Reshaping a minibinder for a ferredoxin subunit

The target is a non-heme iron oxygenase ferredoxin subunit from a Paracoccaceae bacterium: MSNWVEVCAEGVIEPEELKGFRVDGGDYIVCRSSEGDYFGLAGLCTHEQVKLCEGMIFDNVLECPKHFGTFDIKTGEALTAPVYKDLKTYPIKVEGGKIYLGL

The starting binder has 91 residues: SSEELKKRAKEIEEEYKNKYREVFAAVYESEDEELGKLIKQIQEVLRKLVRALKKAYTGEYDEKIVEKYKKKFDKIYEKALKVIEKLKKQQ

In silico complex, binder last:
Amino acid sequence: MSNWVEVCAEGVIEPEELKGFRVDGGDYIVCRSSEGDYFGLAGLCTHEQVKLCEGMIFDNVLECPKHFGTFDIKTGEALTAPVYKDLKTYPIKVEGGKIYLGL
Amino acid sequence: SSEELKKRAKEIEEEYKNKYREVFAAVYESEDEELGKLIKQIQEVLRKLVRALKKAYTGEYDEKIVEKYKKKFDKIYEKALKVIEKLKKQQ
């Protein structure tokens, strides 16, 4: 059975933006694509344990703020050095005007 | 031409992203609170600047809006450079 955690209201996150959430000591992010869809990802960079919520999204690519490694926000795929390990993805559901992260 | 506009918009985007990256690197090296506040302002303006630049690809490019955000970015960036210089003198 999935553990659904309410993280924020729908619309709080603008397209090409992200927001960080800490749940039970874990760090997560919810990204919104340029198309308006939501994607859940692990919140720490796989190269160093830097909070990805402090970075930026351009063209649906998330850039880590420390060494500027990049990830695809839809798949978590590591795209450019120094990152080479993908981010874990988490399901998202939008229900009753709220966004839930599936842990 | 349309292709020249797209090329110029991309060059501006890369220039300003590099300025942003420079400041954020200094944030991590120093952990300075003032610089940390300035990087948040830089991110906000950079996002708006990039959105304006992308209109070169949709035919909705407005050079006045782009210049507005470049000037706003440059003011914050100059403040950040002054903080960085002060931090180097404290070493």
């Amino acid at each position: 059975m999935s553990n659904w955690v309410e993280v924020c209201a729908e619309g709080v996150i603008e397209p090409e933006e992200l927001k960080g959430f800490r749940v039970d000591g874990g760090d997560y992010i919810v990204c919104r694509s340029s198309e308006g869809d939501y994607f859940g990802l692990a919140g720490l960079c796989t190269h160093e344990q830097v909070k990805l919520c402090e970075g930026m999204i351009f063209d649906n690519v998330l850039e880590c703020p420390k060494h500027f490694g990049t990830f695809d926000i839809k798949t978590g795929e590591a795209l450019t050095a120094p990152v080479y390990k993908d981010l874990k993805t988490y399901p998202i559901k939008v229900e009753g005007g709220k966004i839930y992260l599936g842990l | 031409s349309s292709e020249e506009l797209k090329k110029r918009a991309k060059e501006i985007e890369e220039e300003y992203k590099n300025k942003y990256r420079e400041v954020f690197a200094a944030v991590y090296e120093s952990e300075d609170e003032e610089l940390g506040k300035l990087i948040k302002q830089i991110q906000e303006v950079l996002r708006k600047l990039v959105r304006a630049l992308k209109k070169a690809y949709t035919g909705e490019y407005d050079e006045k809006i782009v210049e507005k955000y470049k000037k706003k970015f440059d003011k914050i960036y100059e403040k950040a450079l002054k903080v960085i210089e002060k931090l180097k003198k404290q070493q």

The target site centres on Met56, Phe58, Pro65 and Phe68, bordered by acidic residues including Glu16, Glu17, Glu54, Asp59 and Glu63. The binder meets it with two helices, the first presenting Lys17, Tyr20, Arg21, Phe24 and Tyr28, the second Gln43, Leu46, Arg47, Val50, Arg51 and Lys54.

All structures and changes in binding here are computed, not measured. Each round edits the parent sequence, the best binder so far.

Problem: How do phenylalanine 24 to leucine, tyrosine 28 to alanine, glutamine 43 to valine and arginine 47 to alanine alter recognition of the target?

Solution: Predicted recognition worsens sharply, and no reliable complex emerges. In the parent, both rings rest on target Pro65, Gln43 hydrogen-bonds to the backbone of target Glu54, and Arg47 forms a salt bridge with target Glu17. The replacements probably strip away too much packing and polar bonding at once.

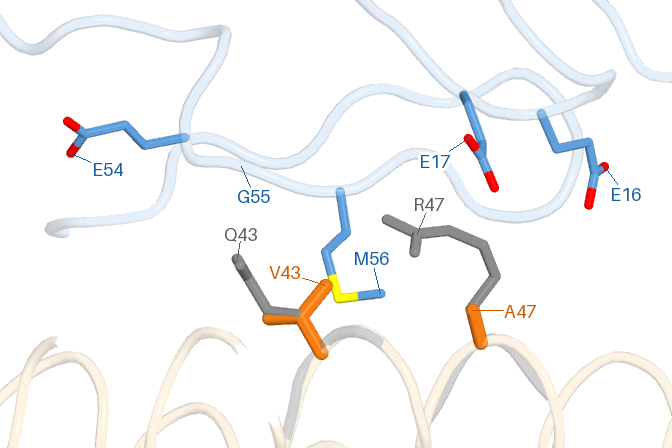
Arginine 47 to alanine and glutamine 43 to valine, overlaid on the parent pose near target Glu17, Glu54 and Met56, with old side chains gray, new ones orange and target residues blue. Throughout, dashed lines are the polar contacts of just the one model drawn; only those that persist from model to model count as bonds in the text.

Problem: Are tyrosine 28 to glutamine and arginine 47 to alanine worth making?

Solution: Probably not; binding is predicted to fall steeply, with no dependable pose. Binder Tyr28 covers target Val50, Pro65 and Lys66, and glutamine lacks its broad ring. Alanine also gives up Arg47's charge and its reach to target Met56.

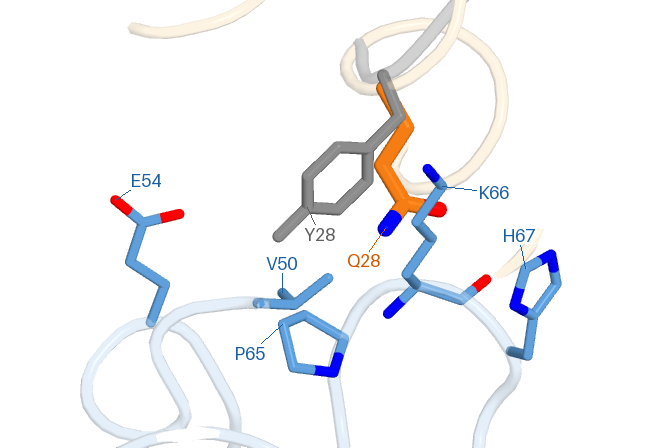
Tyrosine 28 to glutamine, overlaid on the parent pose near target Val50, Pro65 and Lys66.

Problem: Do lysine 17 to tyrosine, glutamine 43 to methionine, arginine 47 to tyrosine and valine 50 to alanine make a weaker binder?

Solution: Yes, a far weaker one is predicted, and its placement is uncertain. Binder Lys17 and Val50 both lie against target Phe58, so that ring's surroundings change. Methionine also cannot donate Gln43's hydrogen bond, and tyrosine cannot supply Arg47's charge.

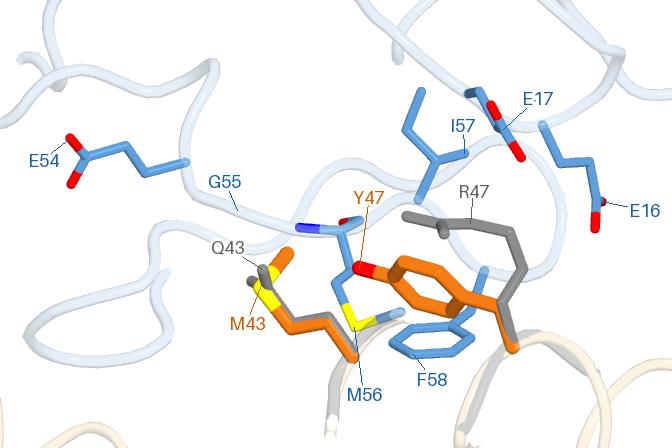
Arginine 47 to tyrosine and glutamine 43 to methionine, overlaid on the parent pose near target Glu17, Glu54 and Met56.

Problem: What do tyrosine 20 to glutamate and arginine 21 to tryptophan do to recognition?

Solution: It is predicted to worsen greatly, leaving no trustworthy pose. Binder Tyr20 packs against target Met56, while Arg21 pairs with target Glu63 and leans on Phe68. Adding a negative charge and removing a positive one likely suits this acidic site poorly.

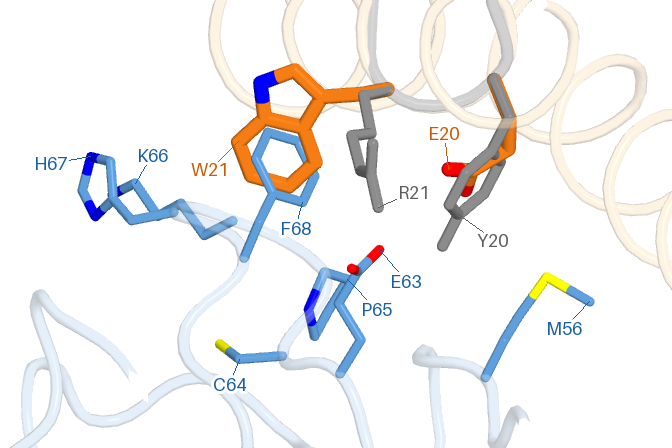
Tyrosine 20 to glutamate and arginine 21 to tryptophan, overlaid on the parent pose near target Met56, Glu63 and Phe68.

Problem: Would leucine 46 to valine and arginine 47 to tyrosine pay off?

Solution: Probably not; a large loss of binding is expected, and the complex is poorly defined. Binder Leu46 spans target Met56 and Phe58, which the shorter valine may fail to do. Tyrosine again removes the charge facing target Glu17.

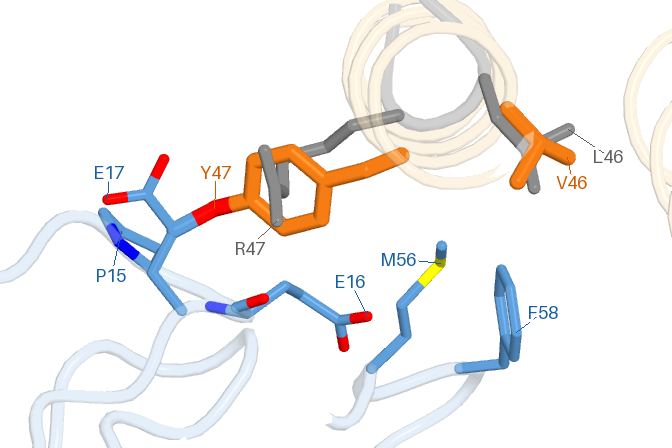
Arginine 47 to tyrosine and leucine 46 to valine, near target Glu17, Met56 and Phe58.

Problem: Might tyrosine 20 to methionine and lysine 54 to arginine weaken the binder?

Solution: Yes, greatly, by prediction, with no convincing docking. Binder Lys54 forms salt bridges with target Glu16 and Asp59. Arginine keeps that charge, so suspicion falls on losing the Tyr20 ring from target Met56, though arginine's different shape could matter too.

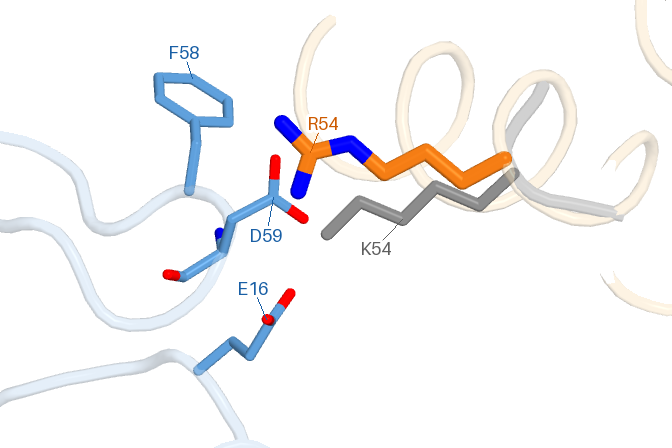
Lysine 54 to arginine, overlaid on the parent pose near target Glu16, Phe58 and Asp59.

Problem: How is recognition affected by phenylalanine 24 to proline, glutamine 43 to arginine, arginine 51 to glutamine and lysine 54 to histidine?

Solution: It worsens markedly in the prediction, which settles on no clear pose. Proline tends to break helices, and arginine is much longer than Gln43. The other edits largely neutralise binder Arg51 and Lys54, which pair with target Glu17, Glu16 and Asp59.

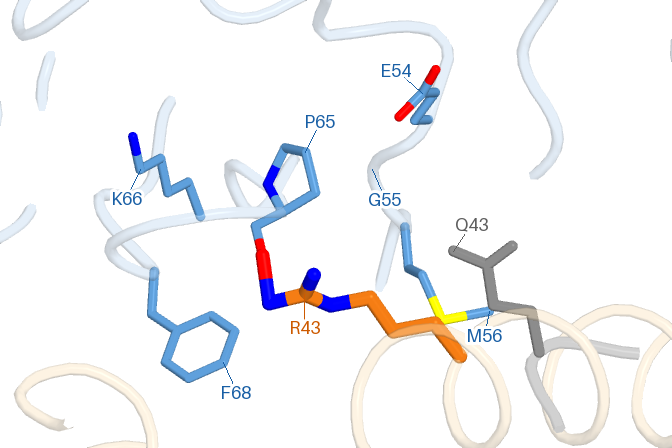
Glutamine 43 to arginine, near target Glu54, Gly55 and Met56.

Problem: Is it worth trying phenylalanine 24 to isoleucine with arginine 47 to methionine?

Solution: Probably not; predicted binding drops steeply and the pose is unreliable. Isoleucine replaces the ring lying on target Glu54 and Pro65. Methionine could mimic Arg47's packing on target Met56, but offers Glu17 no positive charge. The parent sequence is still the starting design.

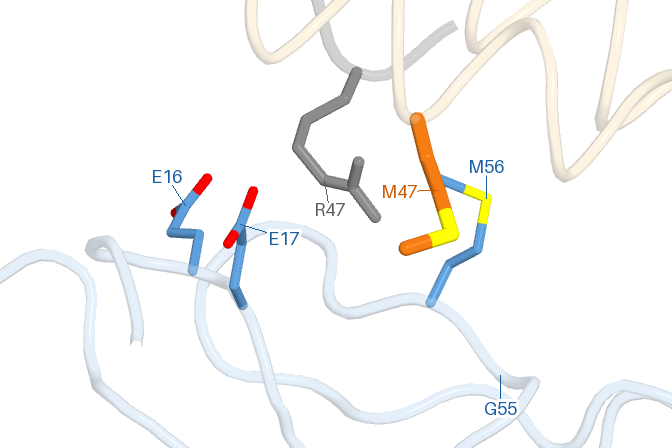
Arginine 47 to methionine, near target Glu16, Glu17 and Met56.

Problem: Do lysine 17 to isoleucine and phenylalanine 24 to valine leave the binder weaker?

Solution: Not weaker; it is predicted to be stronger, and becomes the parent sequence. Binder Ile17 keeps the contact with target Phe58, although binder Val50 largely loses it. Val24 touches target Phe68 in place of Glu54 and Pro65. A compact hydrophobic group may fit well there, but the two edits share the credit.

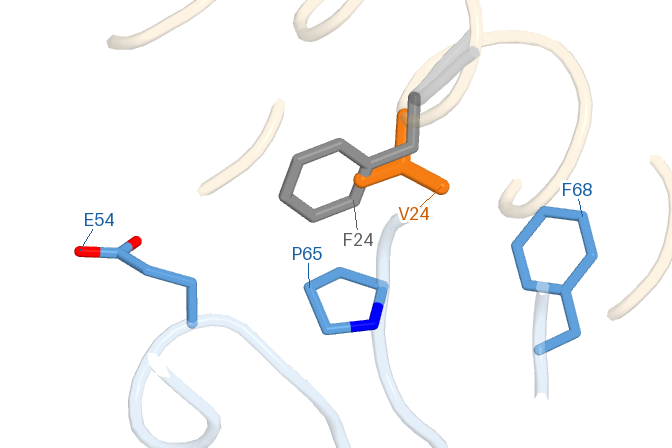
Phenylalanine 24 to valine, near target Glu54, Pro65 and Phe68.

Problem: How do isoleucine 17 to phenylalanine and tyrosine 28 to histidine change recognition?

Solution: Modelled recognition becomes much worse, without a credible pose. Phenylalanine may crowd target Phe58, while the smaller, more polar histidine may cover target Val50, Pro65 and Lys66 less well than tyrosine.

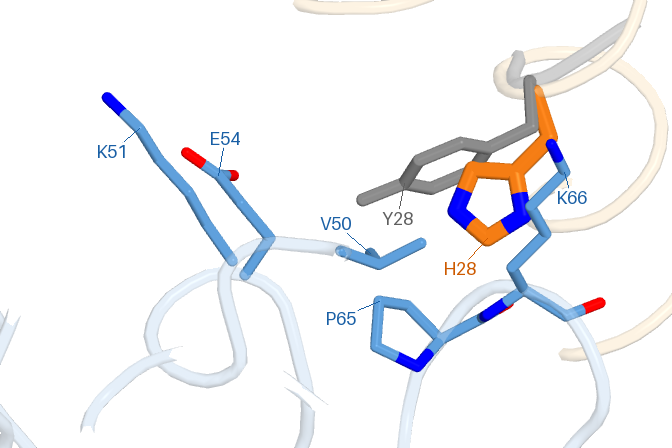
Tyrosine 28 to histidine, overlaid on the parent pose near target Val50, Pro65 and Lys66.

Problem: Are isoleucine 17 to lysine, asparagine 18 to glutamate, valine 50 to isoleucine and arginine 51 to lysine worthwhile?

Solution: Probably not; binding is predicted to fall a long way, and the binder shifts. Its Lys17 and Ile50 both touch target Phe58, and Glu18 makes no steady contact. Position 51 trades a hydrogen bond to the backbone of target Pro15 for a salt bridge with Glu14. Binder Tyr20 leaves target Met56 for Phe58 and Glu63, and binder Val27 replaces Arg21 on target Phe68. The new contacts apparently do not repay the old.

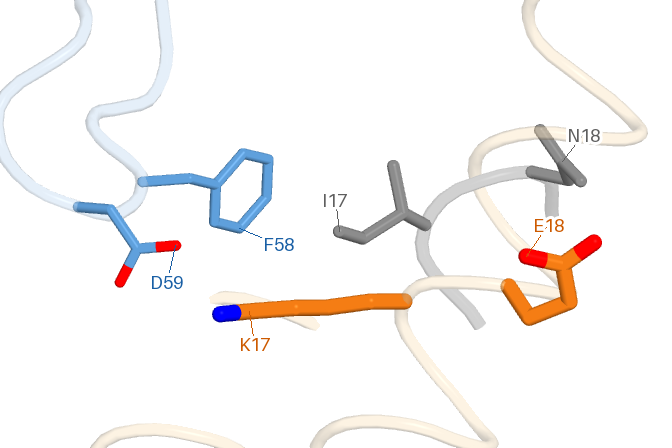
Isoleucine 17 to lysine and asparagine 18 to glutamate, near target Phe58 and Asp59.

Problem: Would arginine 21 to valine and glutamine 43 to asparagine give a weaker binder?

Solution: Yes, much weaker by prediction, with no secure placement. Valine cannot form Arg21's salt bridge with target Glu63. Asparagine keeps the amide but is one carbon shorter, perhaps too short to reach the backbone of target Glu54.

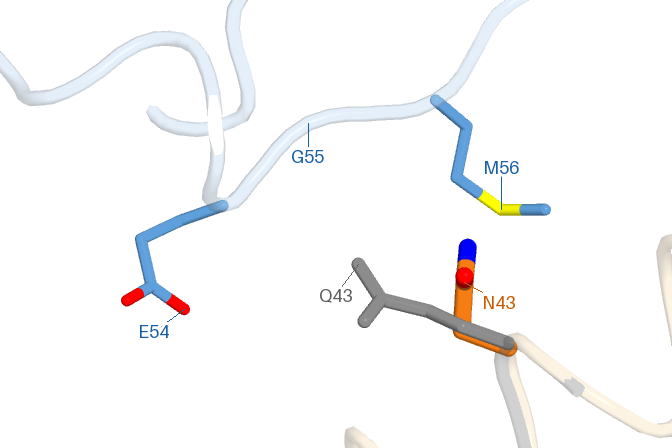
Glutamine 43 to asparagine, overlaid on the parent pose near target Glu54, Gly55 and Met56.

Problem: How do isoleucine 17 to lysine, asparagine 18 to aspartate, glutamate 44 to aspartate and tyrosine 57 to phenylalanine alter recognition?

Solution: Predicted recognition improves, and all four edits enter the parent sequence. Binder Lys17 packs against target Phe58 as isoleucine did, and binder Val50 regains its contact with that ring. The other edited positions have no steady contact before or after, so their part is unclear.

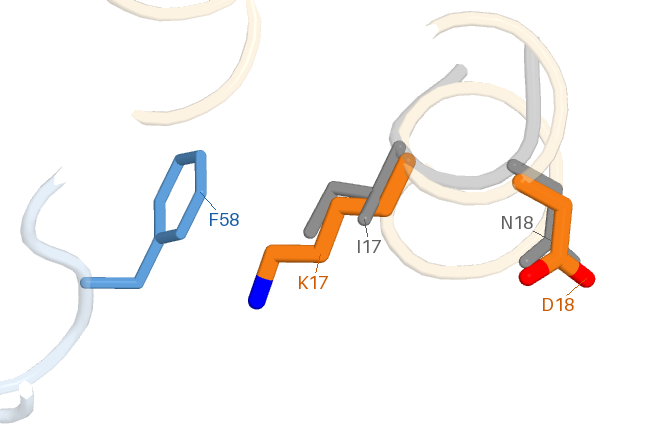
Isoleucine 17 to lysine and asparagine 18 to aspartate, near target Phe58.

Problem: Is there value in lysine 17 to glutamine with leucine 46 to tyrosine?

Solution: Probably not; a steep fall in binding is predicted, and the pose is left in doubt. Tyrosine may be too bulky where binder Leu46 meets target Met56 and Phe58. Glutamine also offers Phe58 less hydrocarbon than lysine does.

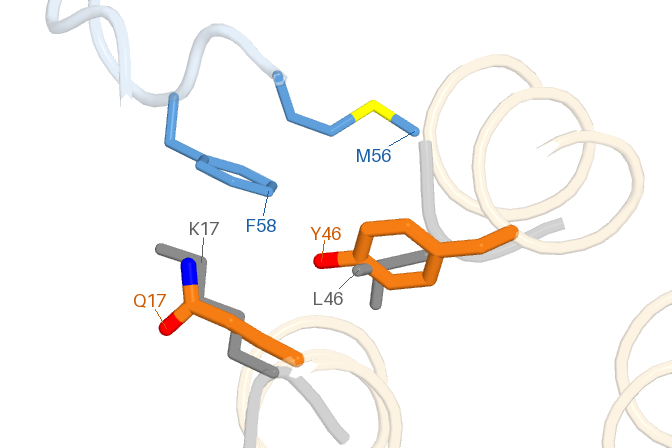
Leucine 46 to tyrosine and lysine 17 to glutamine, near target Met56 and Phe58.

Problem: Do glutamate 29 to alanine and valine 50 to isoleucine weaken the binder?

Solution: No, a stronger binder is predicted, and both edits are kept. Binder Ile50 stays on target Phe58, where its extra carbon may add packing. Position 29 has no steady contact, though alanine favors helices and removes a negative charge. Ile50 also appears in round 11's poorer variant, so the accompanying edits matter.

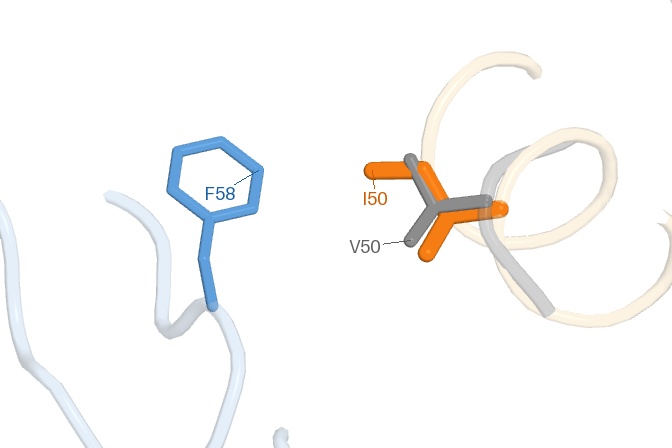
Valine 50 to isoleucine, beside target Phe58.

Problem: What happens to recognition with aspartate 18 to asparagine and glutamate 31 to glycine?

Solution: It is predicted to worsen sharply, so neither edit is kept. Neither position, the second in a loop, contacts the target steadily, yet the binder shifts. Its Arg21 loses target Glu63 and Phe68, which binder Tyr20 and Val27 respectively take up. Glycine may loosen the loop, but the contacts do not explain the shift.

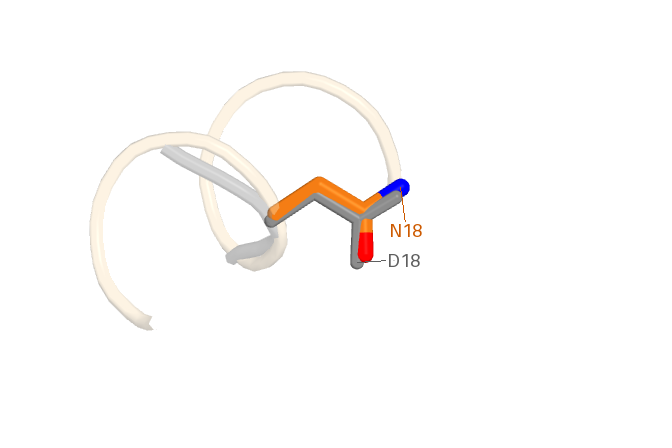
Aspartate 18 to asparagine, with the old binder overlaid on the new pose and no target residue close enough to draw.

The best design overall comes from round 15: SSEELKKRAKEIEEEYKDKYREVVAAVYASEDEELGKLIKQIQDVLRKLIRALKKAFTGEYDEKIVEKYKKKFDKIYEKALKVIEKLKKQQ

It differs from the start by Asp18, Val24, Ala29, Asp44, Ile50 and Phe57. It is predicted to bind far better, with a confidently modelled interface.

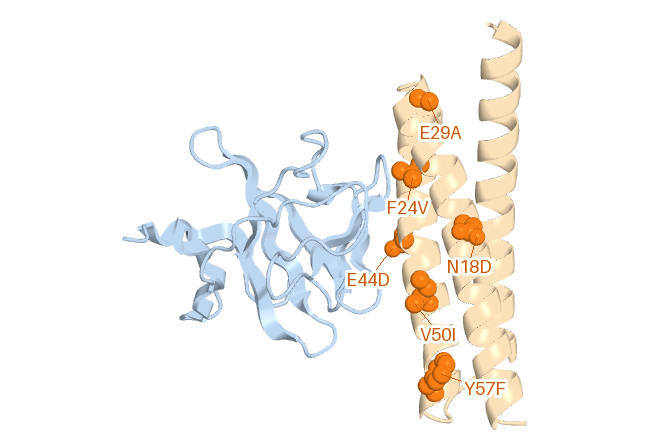
The whole final complex, target pale blue and binder pale orange, with side chains that differ from the start as orange spheres.

For this target, the predictions favor hydrophobic packing over Met56 and Phe58, supplied by binder Tyr20, Leu46 and Ile50, with the hydrocarbon stems of Lys17 and Arg47. They favor compact Val24 against target Pro65 and Phe68. Beside it, binder Tyr28 covers target Val50, Pro65 and Lys66 and hydrogen-bonds to Glu54, whose backbone accepts a hydrogen bond from binder Gln43.

The acidic rim appears to want long, positive side chains: binder Arg21 for target Glu63, binder Arg51 for target Glu17, and binder Lys54 for target Asp59.

The predictions argue against replacing binder Tyr20, Arg21, Tyr28, Gln43 or Arg47, resizing Leu46, placing an aromatic ring at position 17, or making changes that pull Arg21 off target Phe68. Since every round combines edits, these preferences are inferences and do not establish the effect of any single residue.